Student: How does a binder grip a surface where small hydrophobic side chains lie among aspartates, asparagines and exposed backbone? That is the problem at this site on a head stabilization/decoration protein.

The target sequence is: MSYTDISNVYLYGNSEHKNYPVDVVDVVVTADTKIGDILNASGVLIAAADEANATFILIDERVTVDGGLAAGTHKLKVLARDCGVGESYIQVAAGADLAAAKTALEALGFKFESQLSA

The starting minibinder, 90 residues long, is: MSNKMMIAIVENYKKNFTKPETKRLANEVIDALKKGKSPKEIVKALAPLIRALAKDPKFKSMGEQLRLTAKLWGVDNGLSEKEVDAILNQ

The two are predicted to dock like this:
Amino acid sequence: MSYTDISNVYLYGNSEHKNYPVDVVDVVVTADTKIGDILNASGVLIAAADEANATFILIDERVTVDGGLAAGTHKLKVLARDCGVGESYIQVAAGADLAAAKTALEALGFKFESQLSA
Amino acid sequence: MSNKMMIAIVENYKKNFTKPETKRLANEVIDALKKGKSPKEIVKALAPLIRALAKDPKFKSMGEQLRLTAKLWGVDNGLSEKEVDAILNQ
Repeated sequence: MSYTDISNVYLYGNSEHKNYPVDVVDVVVTADTKIGDILNASGVLIAAADEANATFILIDERVTVDGGLAAGTHKLKVLARDCGVGESYIQVAAGADLAAAKTALEALGFKFESQLSA
Repeated sequence: MSNKMMIAIVENYKKNFTKPETKRLANEVIDALKKGKSPKEIVKALAPLIRALAKDPKFKSMGEQLRLTAKLWGVDNGLSEKEVDAILNQ
């Protein structure tokens, strides 16, 4: 069971219809794949030294443990552009620099929000 | 996992390489995939690239990810996980 769902990651989209932020792309799924994974353009979790190539954030709920996908390549929903993202539940591979990956995504129009109780 | 997808993965990682030897190893993998070499030949080409990445602290994490990807690709293309591990651990 995943404790992260799409509502903790995808906070808001672009209000203009032409720039809908969700794409379906090929993603390399492993046993550890989860919502909020930051991926490069090839659908692979951002590893150290690859942070500048951050391109997508995985939002497809089919990666949850309960609904589990077999390890391998799957066409999954990702955030790809111009959207608001909750920063508490996004991740890169162990040892990678999350801040650098976020900076790369900001160039694509992502905006990261703190999910603090007011 | 198709050869086309694996080519895209290796090409994307190659963008980060600065050493000529690492670039050459990546190109050998890409060429083997484009030529449709056997699964064993392709995993054999991947092994020195993965090892080169693992030896460089900057690329160790990337090497680990590529190792996982190579196992997924190899199994999808008719190798056992044991065969892939044996080739990659040489």

Tutor: It must cover nonpolar patches while leaving polar groups with partners or access to water. Every structure and binding effect we discuss is a computational prediction, not a measurement.

Student: The first step changes the binder's asparagine 12 to alanine and asparagine 16 to isoleucine, both in helix 1. Asn12 grazes target Asn40, Ser42, Asp50 and Asn53, and Asn16 hydrogen-bonds to the latter two. Does this improve complementarity?

Tutor: No, predicted binding worsens, and the binder's placement becomes uncertain. Isoleucine's side chain cannot form those hydrogen bonds, which may contribute. The start remains the running best.

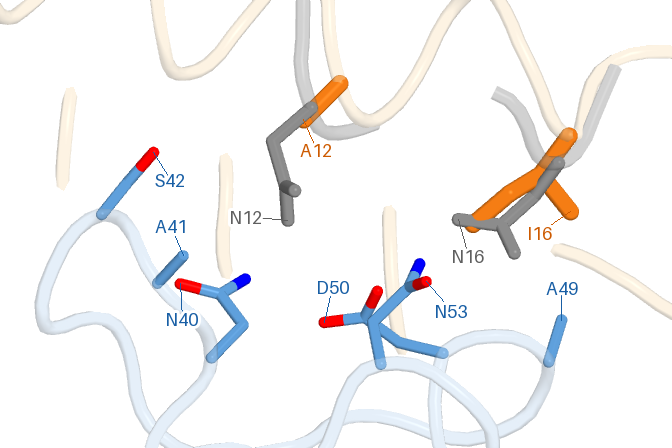
Asparagine 12 to alanine and asparagine 16 to isoleucine, old side chains gray and new orange, with target Asn40, Asp50 and Asn53 in blue. In every panel, a dashed line is a polar contact in that particular model; the text counts only contacts that most of the models share.

Student: In helix 1, Met5 lies against target Asp26 and Thr73, and Ile9 against target Ser42 and Val44. Predict the consequence of methionine 5 to lysine, isoleucine 9 to arginine and asparagine 16 to methionine.

Tutor: Probably much weaker engagement, with no reliable bound arrangement. Burying charges where hydrophobic side chains sat may be costly.

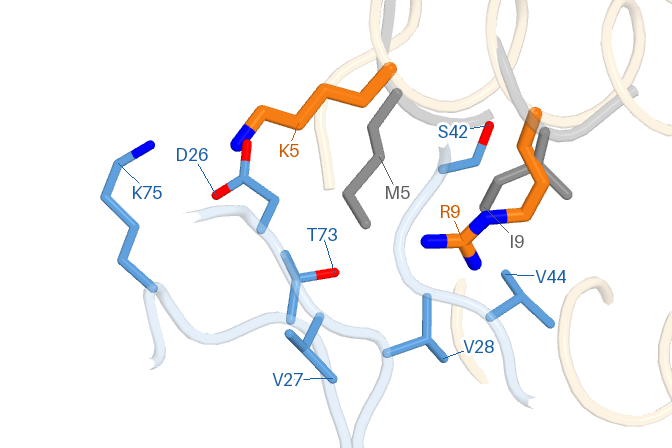
Methionine 5 to lysine and isoleucine 9 to arginine, overlaid on the earlier pose near target Asp26 and Val44.

Student: Rate methionine 5 to aspartate, asparagine 16 to proline and aspartate 76 to alanine: helps, hurts or neutral? Asp76, in helix 4, has no lasting target contact.

Tutor: Hurts badly, by prediction. No clear placement emerges, but Asp5 could repel target Asp26, and proline could distort helix 1.

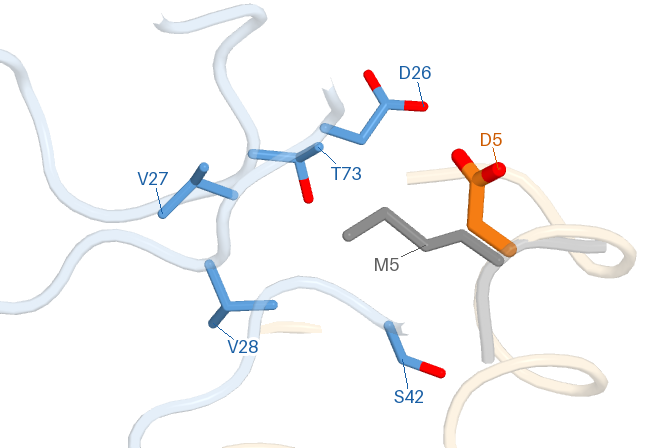
Methionine 5 to aspartate, overlaid on the earlier pose near target Asp26 and Thr73.

Student: In helix 1, Ala8's backbone hydrogen-bonds to target Ser42, and Tyr13 rests against target Asp50. Do alanine 8 to serine, tyrosine 13 to phenylalanine and asparagine 16 to valine give stronger binding than the running best?

Tutor: No, computed binding weakens sharply and the pose is unresolved. Removing polar groups around target Asp50 is a plausible cause.

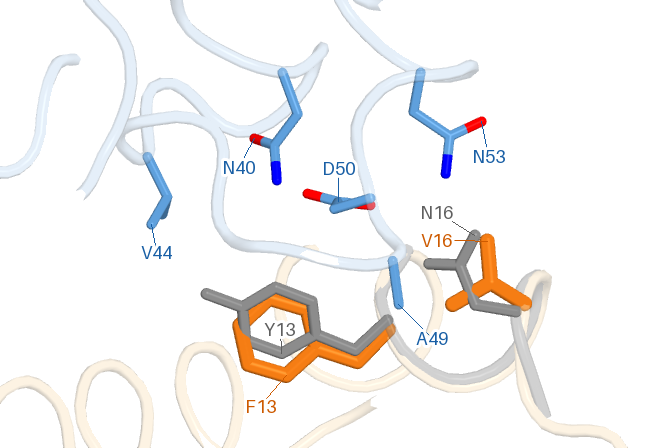
Tyrosine 13 to phenylalanine and asparagine 16 to valine, overlaid on the earlier pose near target Asp50.

Student: The binder's loop residue Lys58 touches target Ala49. Do methionine 5 to phenylalanine, asparagine 12 to glutamate and lysine 58 to leucine improve the fit?

Tutor: No, modelled binding is far worse, without a dependable pose. A rigid ring might not fit where methionine bends, though any of the changes could be responsible.

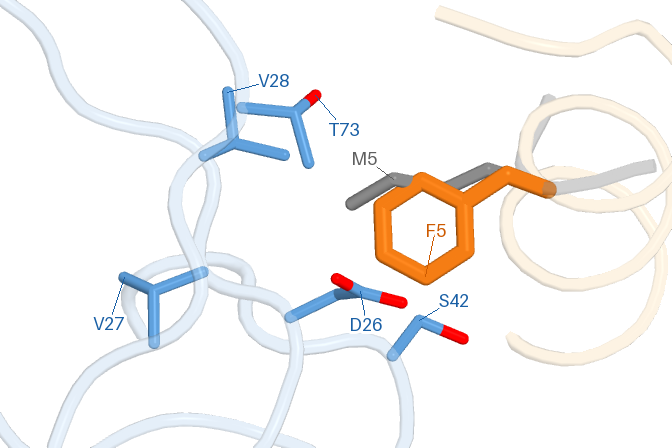
Methionine 5 to phenylalanine, overlaid on the earlier pose near target Asp26 and Thr73.

Student: Leu72, in helix 4, meets target Ala71. What do you predict for isoleucine 9 to glutamine, lysine 58 to threonine and leucine 72 to arginine?

Tutor: Probably far weaker engagement. The binder finds no convincing position, perhaps because hydrophobic contacts on both helices turn polar.

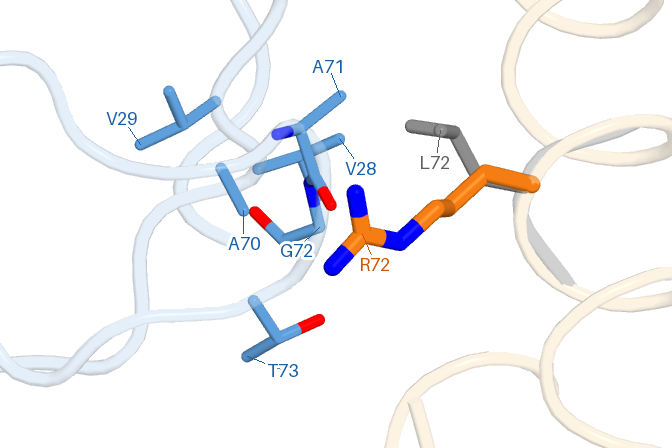
Leucine 72 to arginine, overlaid on the earlier pose near target Ala71 and Gly72.

Student: Lys4 in helix 1 has no steady partner, while Met62 in helix 4 covers target Ala49 and Asp50. Rate lysine 4 to alanine, asparagine 16 to serine and methionine 62 to alanine.

Tutor: They are predicted to hurt greatly, leaving the docking uncertain. The shorter Ser16 and Ala62 may both fail to reach target Asp50.

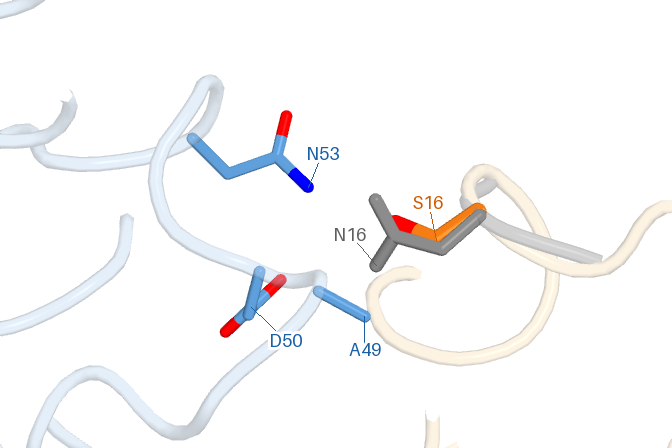
Asparagine 16 to serine, overlaid on the earlier pose near target Asp50 and Asn53.

Student: Do asparagine 12 to glutamate and leucine 72 to isoleucine strengthen binding? The old residues brush target Asn40 and contact target Ala71, respectively.

Tutor: Yes, stronger binding is predicted, and this becomes the running best. Glu12 lies against target Asn40 and Asn53, although near the like charge of Asp50, and Ile72 meets target Gly72. In helix 4, Gln65 gains contact with target Leu45, and Leu68 with target Thr30. The added packing may outweigh the hydrogen bonds lost from Ala8 to target Ser42 and from Asn16 to target Asn53. Neither change can take sole credit.

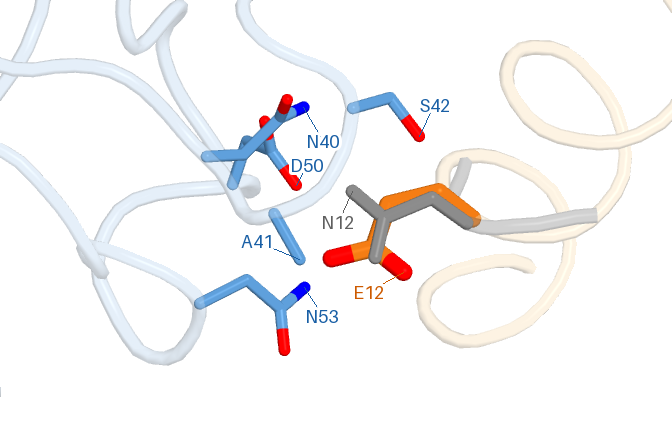
Asparagine 12 to glutamate, with target Asn40, Asp50 and Asn53.

Student: Gln65 now touches target Leu45 and Ala47, and Asn16 still bonds to target Asp50. Do methionine 5 to phenylalanine, asparagine 16 to threonine and glutamine 65 to serine improve complementarity?

Tutor: No, predicted binding falls steeply, with no trustworthy pose. Threonine and serine are polar but may lack the necessary reach.

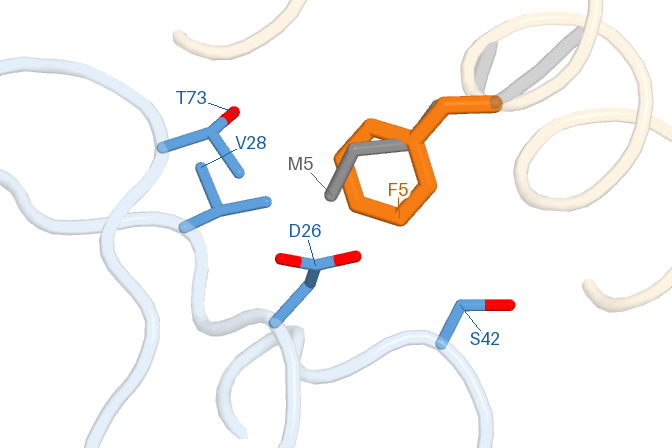
Methionine 5 to phenylalanine, overlaid on the earlier pose near target Asp26 and Val28.

Student: Leu25, in helix 2, makes no consistent target contact, while Leu68 touches target Thr30. Predict the effect of leucine 25 to lysine and leucine 68 to glutamate.

Tutor: Probably weaker engagement, so the running best stands. Neither new residue holds the target. Ala8 regains its bond, but Gln65 loses its packing and Ser61, in helix 4, its bond to target Ala94's backbone, suggesting that this helix loosens.

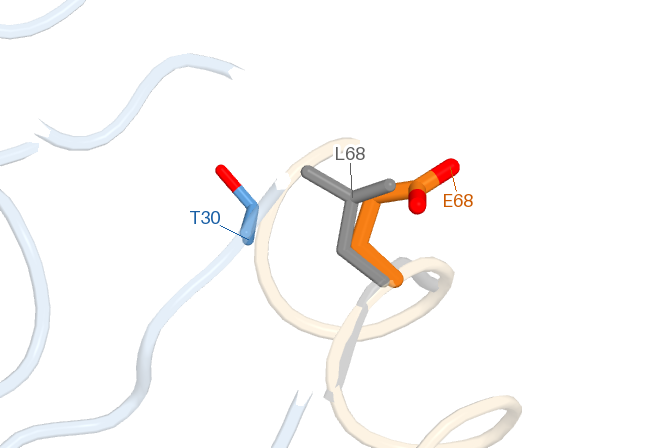
Leucine 68 to glutamate, with target Thr30.

Student: Asn3, in helix 1, lacks a regular partner, and Ile72 meets target Gly72. Do asparagine 3 to serine and isoleucine 72 to arginine help, hurt or neither?

Tutor: They hurt predicted binding severely. The pose is unclear, but a long, charged arginine may suit this spot poorly.

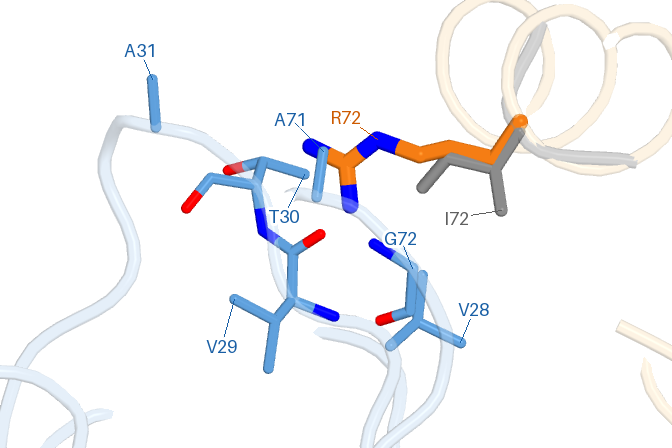
Isoleucine 72 to arginine, overlaid on the earlier pose near target Val29 and Gly72.

Student: Asn16 and Met62 both contact target Asp50. Do asparagine 16 to valine and methionine 62 to alanine outdo the running best?

Tutor: No, expected binding is much weaker and no pose stands out. Losing a hydrogen bond and packing at the same target loop could explain it.

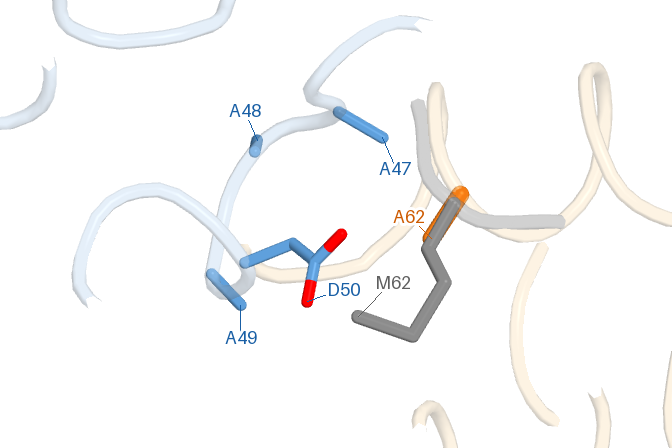
Methionine 62 to alanine, overlaid on the earlier pose near target Ala49 and Asp50.

Student: Do methionine 5 to aspartate, beside target Asp26, and glutamine 65 to asparagine, beside target Leu45, improve the fit?

Tutor: No, computed binding is far worse, with the placement in doubt. Charge repulsion and a shortened amide side chain are both candidates.

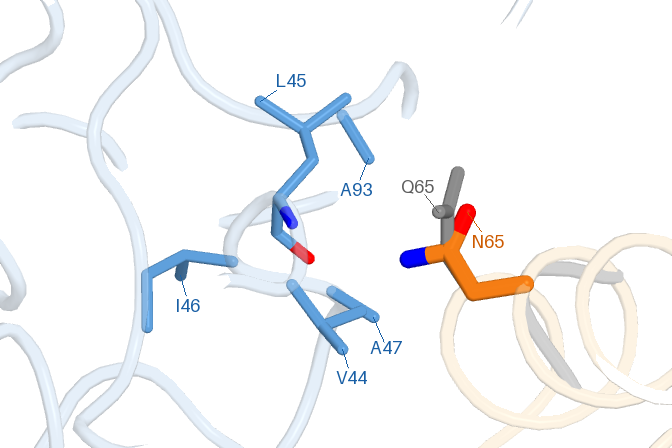
Glutamine 65 to asparagine, overlaid on the earlier pose near target Leu45 and Ala47.

Student: Glu12 sits against target Asn40 and Asn53. Predict the consequence of glutamate 12 to alanine, asparagine 16 to leucine and glutamine 65 to asparagine.

Tutor: Probably much weaker engagement. No firm pose remains, possibly because helix 1 loses polar groups facing a polar patch.

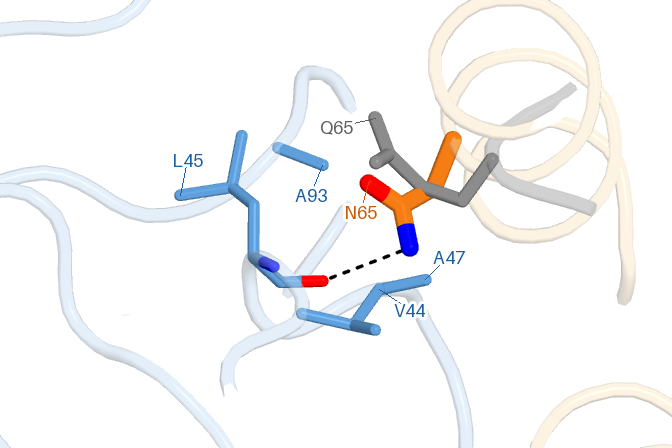
Glutamine 65 to asparagine, with target Val44, Leu45 and Ala47.

Student: Ala8 only skims target Ser42 in the running best. Rate alanine 8 to tyrosine, glutamate 12 to serine and asparagine 16 to histidine.

Tutor: They hurt heavily in the prediction. The rings might crowd the interface, though the geometry is too uncertain to tell.

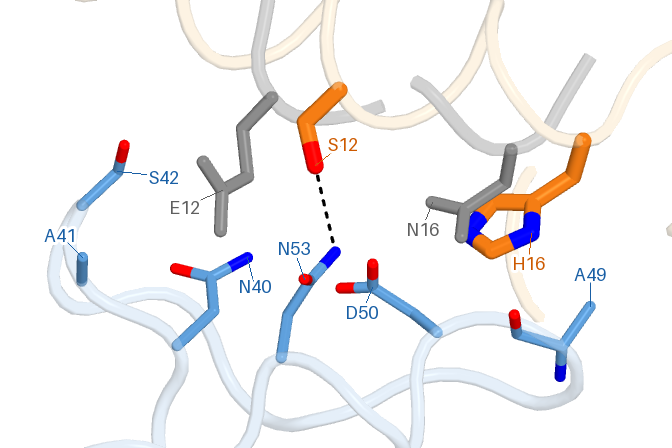
Glutamate 12 to serine and asparagine 16 to histidine, with target Asn40, Asp50 and Asn53.

Student: Do glutamate 12 to glutamine, removing the charge near target Asp50, and glutamine 65 to tyrosine, over target Leu45 and Ala47, strengthen binding?

Tutor: No, modelled binding weakens greatly. Gln12 keeps only target Asn40, and Tyr65 only target Leu45. Ala8 and Asn16 recover their lost bonds, but Ser61 loses contact with target Ala47 and its bonds to the backbone of Ala48 and Ala94. The bulky tyrosine may displace helix 4.

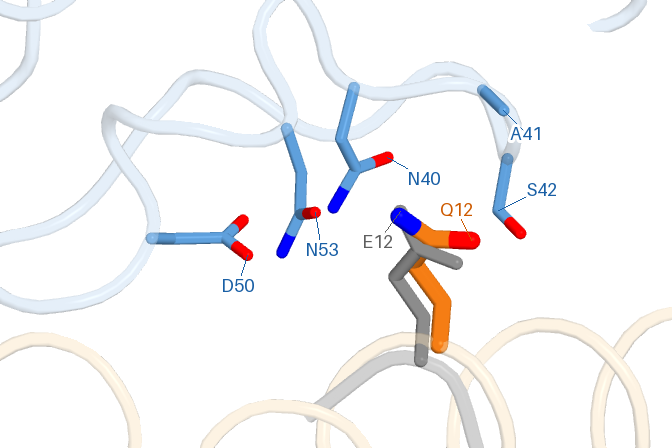
Glutamate 12 to glutamine, with target Asn40, Asp50 and Asn53.

Student: Met5 contacts target Asp26 and Thr73, and Ile9 target Val44. Do methionine 5 to arginine and isoleucine 9 to asparagine improve complementarity?

Tutor: No, predicted binding is much worse, without a settled pose. Any attraction to target Asp26 apparently cannot repay the lost hydrophobic contact.

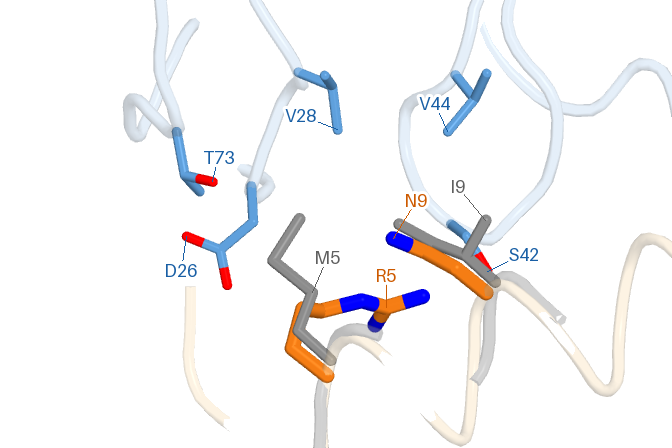
Methionine 5 to arginine and isoleucine 9 to asparagine, overlaid on the earlier pose near target Asp26 and Val44.

Student: The binder's terminal Met1 touches target Val28, and Ser61 bonds to the target backbone at Ala48 and Ala94. What follows from methionine 1 to leucine and serine 61 to asparagine?

Tutor: Probably far weaker engagement, with no assured placement. Asparagine may be too large there, but the changes cannot be separated.

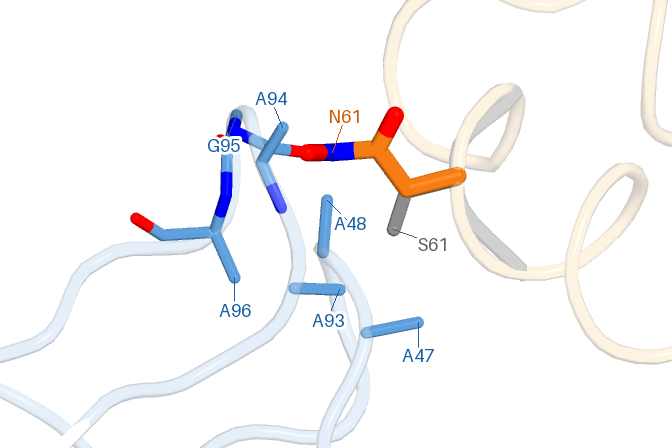
Serine 61 to asparagine, with target Ala47, Ala48 and Ala94.

Student: Rate leucine 25 to lysine, leucine 68 to glutamate and threonine 69 to isoleucine. In helix 4, Leu68 meets target Thr30, and Thr69 just reaches target Val28.

Tutor: They help predicted binding, and all three are kept. Ile69 settles against target Val44, while Lys25 and Glu68 have no steady contact. Hydrogen bonds form from Ala8 to target Ser42, Asn16 to target Asn53 and Gln65 to target Leu45's backbone. Glu12 no longer sits close to target Asp50, though Ser61 lets go of target Ala47 and Ala48. Since the other two changes hurt without it, Ile69 earns the credit in this setting, probably by covering a nonpolar patch.

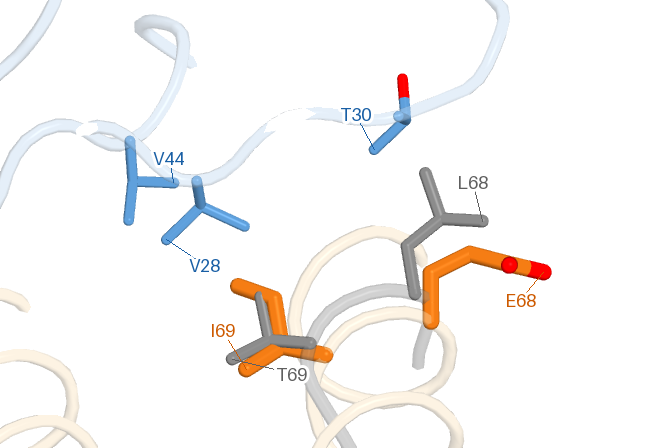
Threonine 69 to isoleucine and leucine 68 to glutamate, with target Val28, Thr30 and Val44.

Student: Which design is best overall?

Tutor: That one, predicted to bind far better than the start. It carries Glu12, Lys25, Glu68, Ile69 and Ile72.

Its sequence is: MSNKMMIAIVEEYKKNFTKPETKRKANEVIDALKKGKSPKEIVKALAPLIRALAKDPKFKSMGEQLREIAKIWGVDNGLSEKEVDAILNQ

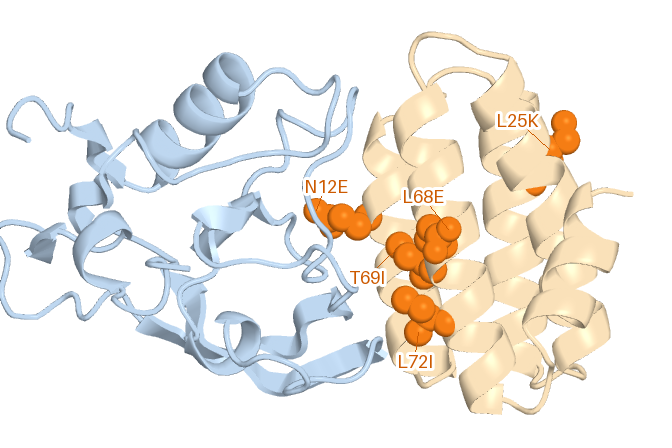
The final complex, target pale blue and binder pale orange, with side chains that differ from the start as orange spheres.

Student: What does this target want from a binder?

Tutor: The predictions favor aliphatic side chains on its nonpolar patches: Ile9 and Ile69 around target Val44, Met1 on target Val28, Met5 along target Asp26 and Thr73, and Met62 over target Ala49, flanked by binder Tyr13, Lys58 and Phe59. They also favor polar groups with sufficient reach: Asn16 for target Asp50 and Asn53, and Glu12 and Gln65 for the target backbone at Ala41 and Leu45. A small Ala8 offers its backbone to target Ser42.

They disfavor charged or aromatic residues at binder position 5, polar ones at 9, arginine at 72, alanine at 62, and replacing Asn16 or Gln65. Those changes all come in combinations, so each warning is an inference.